Designing a nanobody against nucleoid-associated protein TBR22_10830

The surface this nanobody covers is largely helical and rich in methionine and leucine, with glutamines among the hydrophobic side chains. It belongs to the nucleoid-associated protein TBR22_10830 from Acidobacteriota.

Target sequence: MTKADQTGIPKAEGRMTKADEVQMNIQKMMQQAQQMQEKMQRQMAETVIEATAGGGLVSVKVNGAKQLLAITLDPEAVNKDDVEMLQDAILAAVQDAQRKADEKMNSTMSGMLGGLKLPGM

Starting nanobody: QVQLVESGGGLVQAGGSLRLSCAASGNNFWFSIMGWYRQTPGSQRELVATIFSRGGSDAGNTNYVDSVKGRFTISGDNAKNTVYLQMSSLKPEDTAVYYCNLLRFDGSTFKLEDYWGQGTQVTVSS

Predicted starting complex, target first:
Amino acid sequence: MTKADQTGIPKAEGRMTKADEVQMNIQKMMQQAQQMQEKMQRQMAETVIEATAGGGLVSVKVNGAKQLLAITLDPEAVNKDDVEMLQDAILAAVQDAQRKADEKMNSTMSGMLGGLKLPGM
Amino acid sequence: QVQLVESGGGLVQAGGSLRLSCAASGNNFWFSIMGWYRQTPGSQRELVATIFSRGGSDAGNTNYVDSVKGRFTISGDNAKNTVYLQMSSLKPEDTAVYYCNLLRFDGSTFKLEDYWGQGTQVTVSS
């Protein structure tokens, strides 16, 4: 059944070409992807991941973009005679926090992609 | 940033064949649409064919404009982030500059990116 547009032209005459359909679907996908991008950028800035090491004596916080926000050391983690152990604990905590941040952001993105209407999908 | 490198254009007689390729750097993306457009002097750039891919999938959903259906085939190599346009039964009206387009949602930055190549000339003589 042909539906006329707002100008009174029968919808069959105003029927989109295949090229018009593909371009419209691309535009809709771009709009949805831009909304996803905005949400992910906000989540990257606002999400805080904390990880610990050294038996809990070293704690770090990163955001979803893996930027380091804080390092917290219990004074008992500080031993002048074994600086290497403290360095290793800090590195481990940072690496763990950054891995968790990646996992969180990827999980969030995968969830949103499941609901996204893509061209030809 | 992503660089698009088109190749495969040239001069061919009517009825002949050409294969265009478009390579993009990088291959970590959630999804991409690669496409071919063409333009003649004095006209707007028009769509020819597209292929949509999700990251990690080798299956692509293809679309063609009516004027090339049955003659052109778009295909991809996801491992190389490369797209091909096999053009067969070429006609003089297929003469144009062909452009590669990449619309991609980056897997690491979560940004939507839209890139265009420089174009490759296809000339089909009578």

Every structure and binding effect here comes from computation rather than experiment. Residues are numbered sequentially along each chain, not by an antibody scheme. Each design is made from, and compared with, the parent sequence, meaning the best so far.

1. Problem: F105E/F110L changes two phenylalanines in the binder's CDR3 loop. F105 rests against target A33, M36, Q37 and M109, and F110 against target M40, M44, M105 and M109. Does the pair undermine what the parent sequence does well? Solution: Yes, predicted binding falls sharply. No reliable pose emerges. Placing a charge among methionines is probably costly, though the smaller leucine may share the blame.

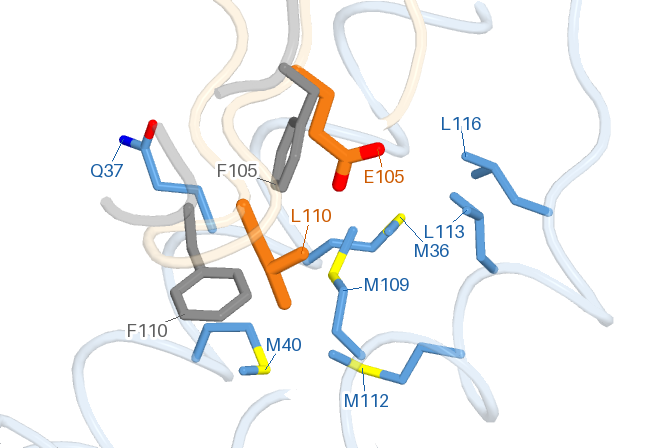
F105E/F110L laid onto the parent's pose near target M36, Q37, M40 and M109, with old side chains gray, new ones orange and target residues blue. These views use one predicted model apiece and draw its polar contacts as dashes; the text counts only contacts that most of the models share.

2. Problem: F52Y adds a hydroxyl to a CDR2 ring that touches target L118. What is the effect on how well the binder recognises the target? Solution: Predicted recognition suffers. The binder cannot be placed with confidence, but one possibility is that the hydroxyl finds no polar partner beside the leucine.

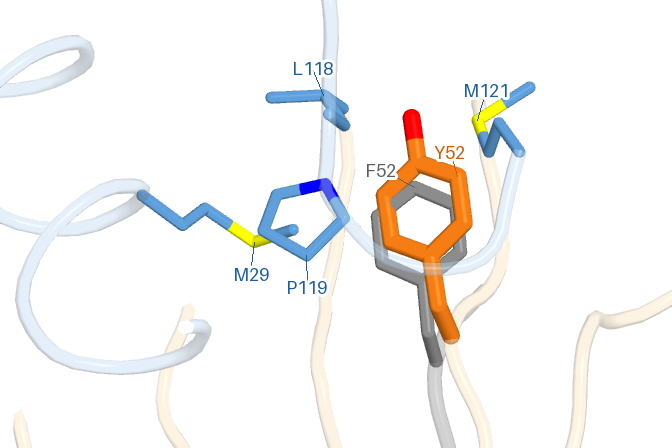
F52Y beside target M29, L118, P119 and M121.

3. Problem: R54S shortens a CDR2 arginine that lies against target L113. Up, down or flat: where does binding go? Solution: Down, in the prediction. The new contacts are uncertain. Arginine has a long hydrocarbon stem beneath its charge, and serine may be too short to replace that packing.

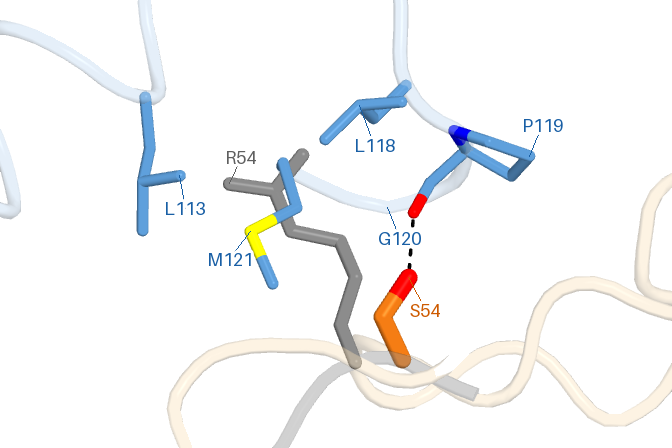
R54S with target L113 and L118 to M121.

4. Problem: F110M puts methionine where the binder's ring meets target M40, M44, M105 and M109. After this substitution, does binding go down? Solution: Yes, modelled binding goes down, and no dependable pose is found. Since methionine is also hydrophobic, this cluster probably needs something more, such as the broad, rigid face of a ring.

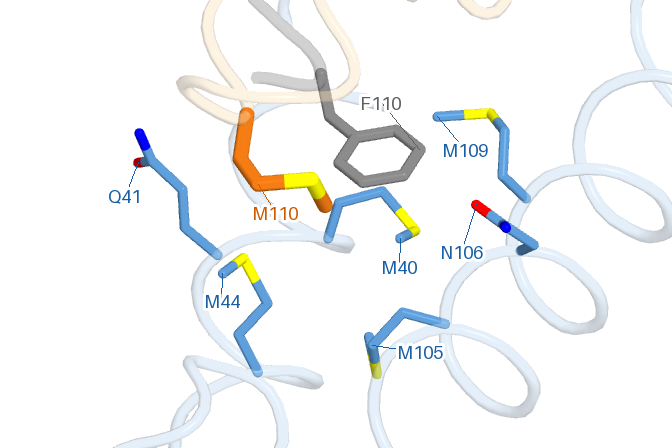
F110M among target M40, M44, M105 and M109.

5. Problem: R54E/F110G reverses the binder's charge beside target L113 and removes its ring from target M40, M44, M105 and M109. Would the pair be worth keeping? Solution: No, predicted binding declines steeply. The complex is too uncertain to inspect. Glycine could leave a cavity and loosen CDR3, but its effect cannot be separated from the glutamate's.

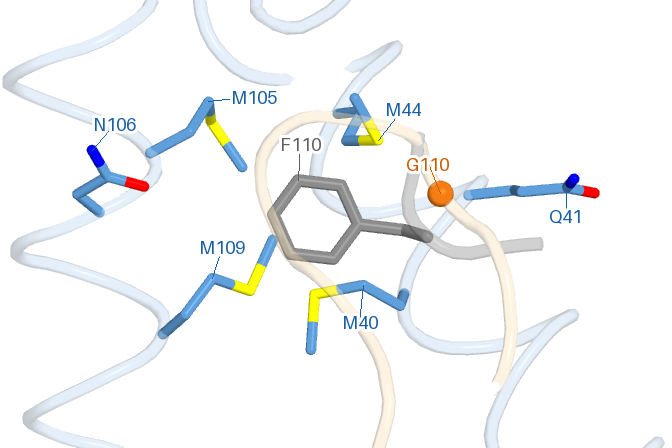
The F110G substitution with target M40, M44, M105 and M109.

6. Problem: W30L/F110S replaces the CDR1 tryptophan touching target N106, M109 and L113, along with the CDR3 ring in the target's methionine cluster. Does this undermine the parent sequence's hold? Solution: Yes, computed binding is far weaker, with no trustworthy pose. Both substitutions remove aromatic surface around target M109, so either or both could be responsible.

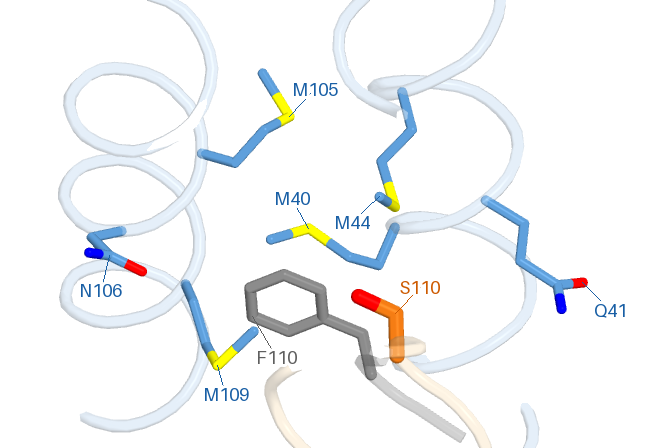
The F110S substitution near target M40, M44, M105, N106 and M109.

7. Problem: F31L trims a CDR1 residue that contacts target M29, L113, L116 and L118. How should we expect recognition to respond? Solution: It is predicted to suffer greatly. No clear binding arrangement emerges. Leucine keeps the hydrophobic character, but may lack the reach to bridge the target's helices and the adjoining loop.

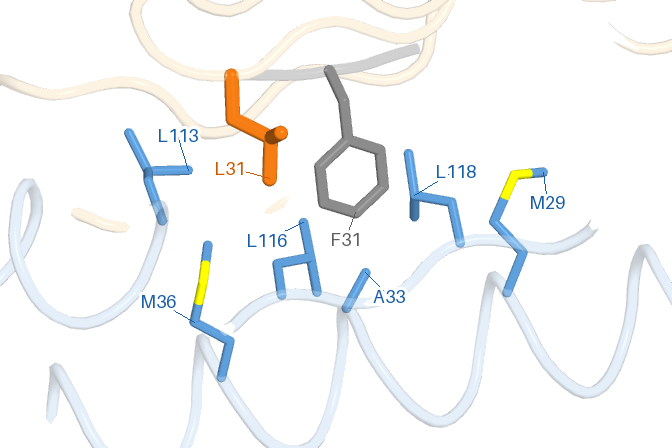
F31L amid target M29, A33, M36, L113, L116 and L118.

8. Problem: F105N places a small amide where the binder's ring touches target A33, M36, Q37 and M109. Is binding up, down or flat? Solution: Far down, by the computation. Although the new contacts cannot be trusted, a short polar side chain seems poorly suited to this mostly oily patch. The starting nanobody is still the parent sequence.

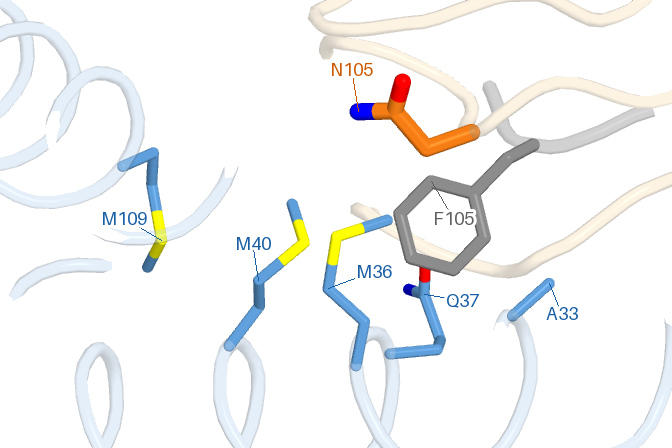
F105N facing target A33, M36, Q37, M40 and M109.

9. Problem: K111R keeps the positive charge of a CDR3 residue that leans on target Q37. Does binding go down afterwards? Solution: No, predicted binding goes up instead, and K111R joins the parent sequence. The arginine only grazes target Q37 and Q41. Its head group can pair with glutamine amides in principle, but these faint contacts do not explain the gain.

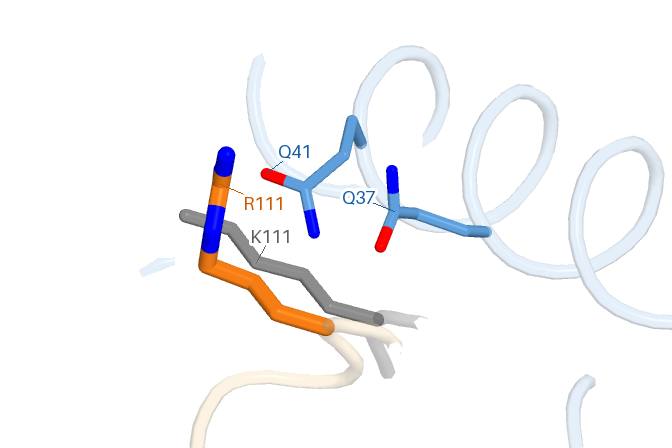
K111R next to target Q37 and Q41.

10. Problem: G55A/L103Y alters a CDR2 glycine with no lasting target contact and a CDR3 leucine that touches target M30. If adopted, would the pair be worth keeping? Solution: Yes, modelled binding improves, and both substitutions are carried forward. Binder A55 still makes no consistent contact, and Y103 stays on target M30. Elsewhere, binder F31 gains target M36 and M109 while leaving L116, binder T50 gains target I26, and binder N63 loses target V22. Alanine might stiffen CDR2, or tyrosine might shift the fit, but this design cannot tell them apart.

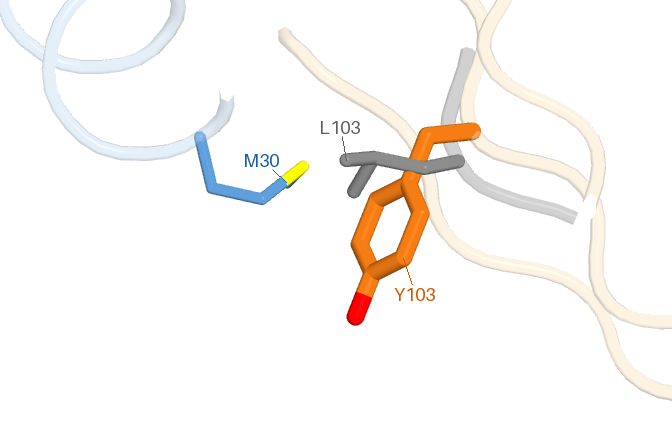
The L103Y substitution against target M30.

11. Problem: F105M exchanges the binder ring now touching target M36, Q37 and M109 for a flexible, sulfur-containing chain. Does it undermine what the parent sequence does well? Solution: No, it builds on it, with better predicted binding, and is kept. The binder's M105 touches the same residues. Binder L112 gains packing against target Q34 and Q37, while binder N61 loses a hydrogen bond to the backbone of target P119. Methionine may preserve the hydrophobic contact while letting CDR3 settle closer. The same exchange lowers predicted binding at binder position 110, so similar surroundings need not favor the same side chain.

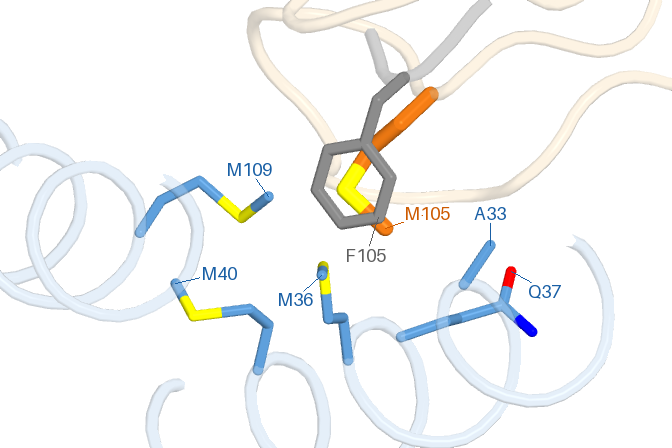
F105M with target A33, M36, Q37, M40 and M109.

12. Problem: W30F/R54K shrinks the binder ring lying on target N106, M109 and L113, and replaces the arginine that touches target L113 and hydrogen-bonds to its backbone. What happens to recognition? Solution: Recognition suffers in the prediction. Binder F30 no longer reaches target L113, although K54 keeps its contacts there and adds a hydrogen bond to the backbone of target L116. Binder F31 trades target M109 for M29 and L116, and binder Y103 gains target M29, while binder T50 and F52 lose target I26 and M29 respectively. Poorer cover of target L113 is a plausible cause, but neither substitution is tested alone.

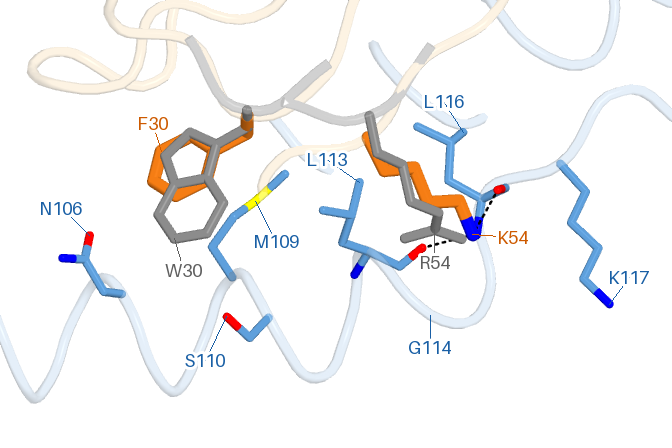
W30F/R54K around target N106, M109, L113 and L116.

13. Problem: Y103L restores the original leucine where the binder's tyrosine touches target M30. Does binding move up, move down or stay flat? Solution: Predicted binding is essentially flat, so the parent sequence keeps tyrosine. Leucine also reaches target M30, and binder L47 picks up target I26. The ring seems dispensable in this background. That hints that G55A contributes to the gain in design 10, although the intervening F105M prevents a clean comparison.

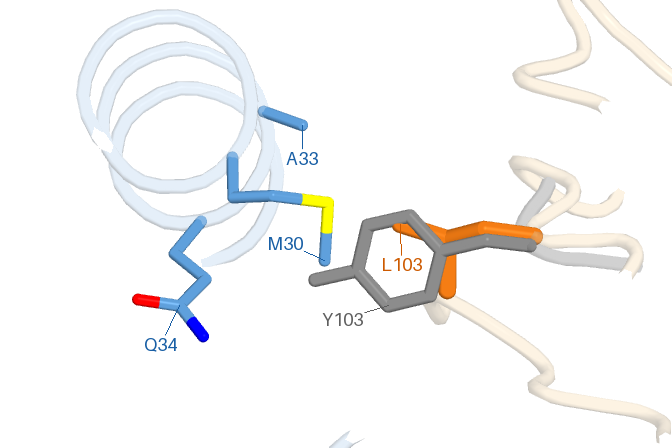
Y103L beside target M30, A33 and Q34.

14. Problem: T109P replaces a CDR3 threonine whose backbone hydrogen-bonds to target Q41. Does binding fall after this substitution? Solution: Yes, it is predicted to fall a long way. The hydrogen bond is gone, and proline merely brushes target Q41 and M44. Binder F31, M105 and R111 also lose target M109, M36 and Q41 respectively. Proline restricts backbone angles and has no amide hydrogen, so it probably distorts the loop and displaces its neighbours.

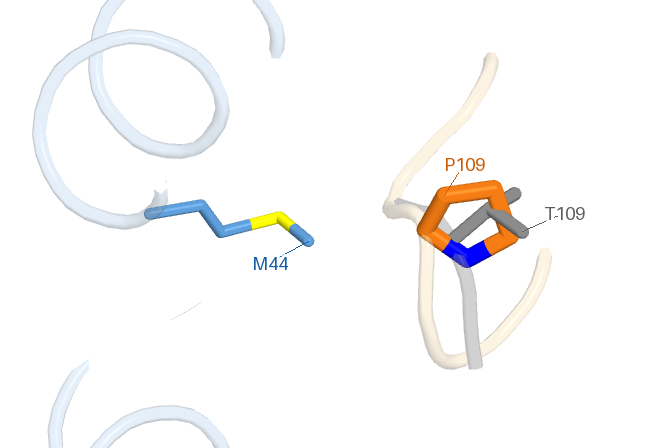
T109P near target M44.

15. Problem: M105W/F110I enlarges the binder methionine touching target M36, Q37 and M109. It also replaces binder F110, which sits against target M40, M44, M105 and M109 and hydrogen-bonds through its backbone to target Q41. Is this pair worth adopting? Solution: No, computed binding declines severely, and no reliable pose remains. Tryptophan may crowd its site, and branched isoleucine may fill the ring's space poorly, but their separate effects are unknown.

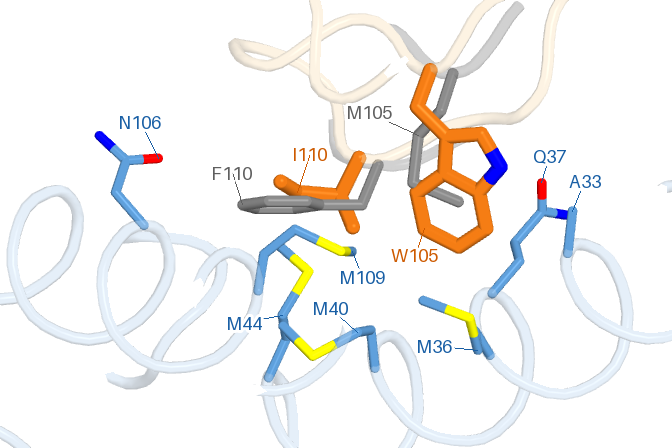
M105W/F110I among target M36, Q37, M40, M44 and M109.

The best overall is design 11, which carries G55A/L103Y/F105M/K111R. Its interface is modelled with confidence, and it is predicted to bind far better than the starting nanobody.

Final nanobody: QVQLVESGGGLVQAGGSLRLSCAASGNNFWFSIMGWYRQTPGSQRELVATIFSRAGSDAGNTNYVDSVKGRFTISGDNAKNTVYLQMSSLKPEDTAVYYCNLYRMDGSTFRLEDYWGQGTQVTVSS

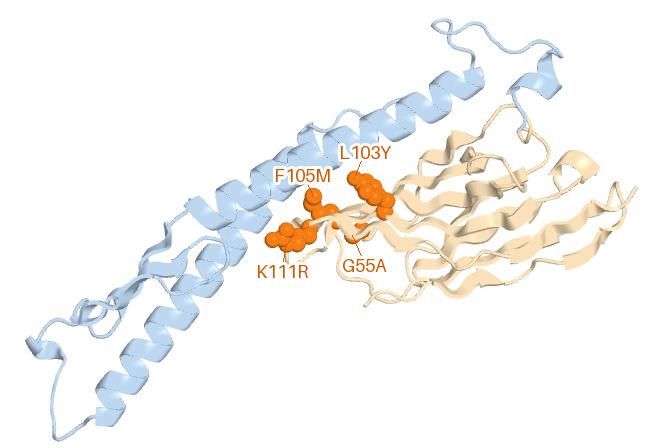
The whole final complex, with the target pale blue, the binder pale orange and the G55A/L103Y/F105M/K111R side chains as orange spheres.

Against this target, the predictions favor hydrophobic side chains matched in shape to each patch. In CDR3, they favor phenylalanine at position 110, set among target M40, M44, M105 and M109, and methionine at binder position 105, against target M36, Q37 and M109. The backbones of binder T109, F110 and L112 add hydrogen bonds to target Q41 or Q37, and arginine is preferred to lysine at binder position 111.

In CDR1 and CDR2, they favor keeping F31 and R54 against target L113, and F52 against target L118. Binder W30 and A55 also look worth keeping, though the evidence comes only from paired substitutions. Binder position 103 accepts either leucine or tyrosine. The binder changes that the predictions advise against are a short polar residue at 105, a hydroxyl on the ring at 52, a much shorter side chain at 54, proline at 109, and loss of the aromatic ring at 31 or 110.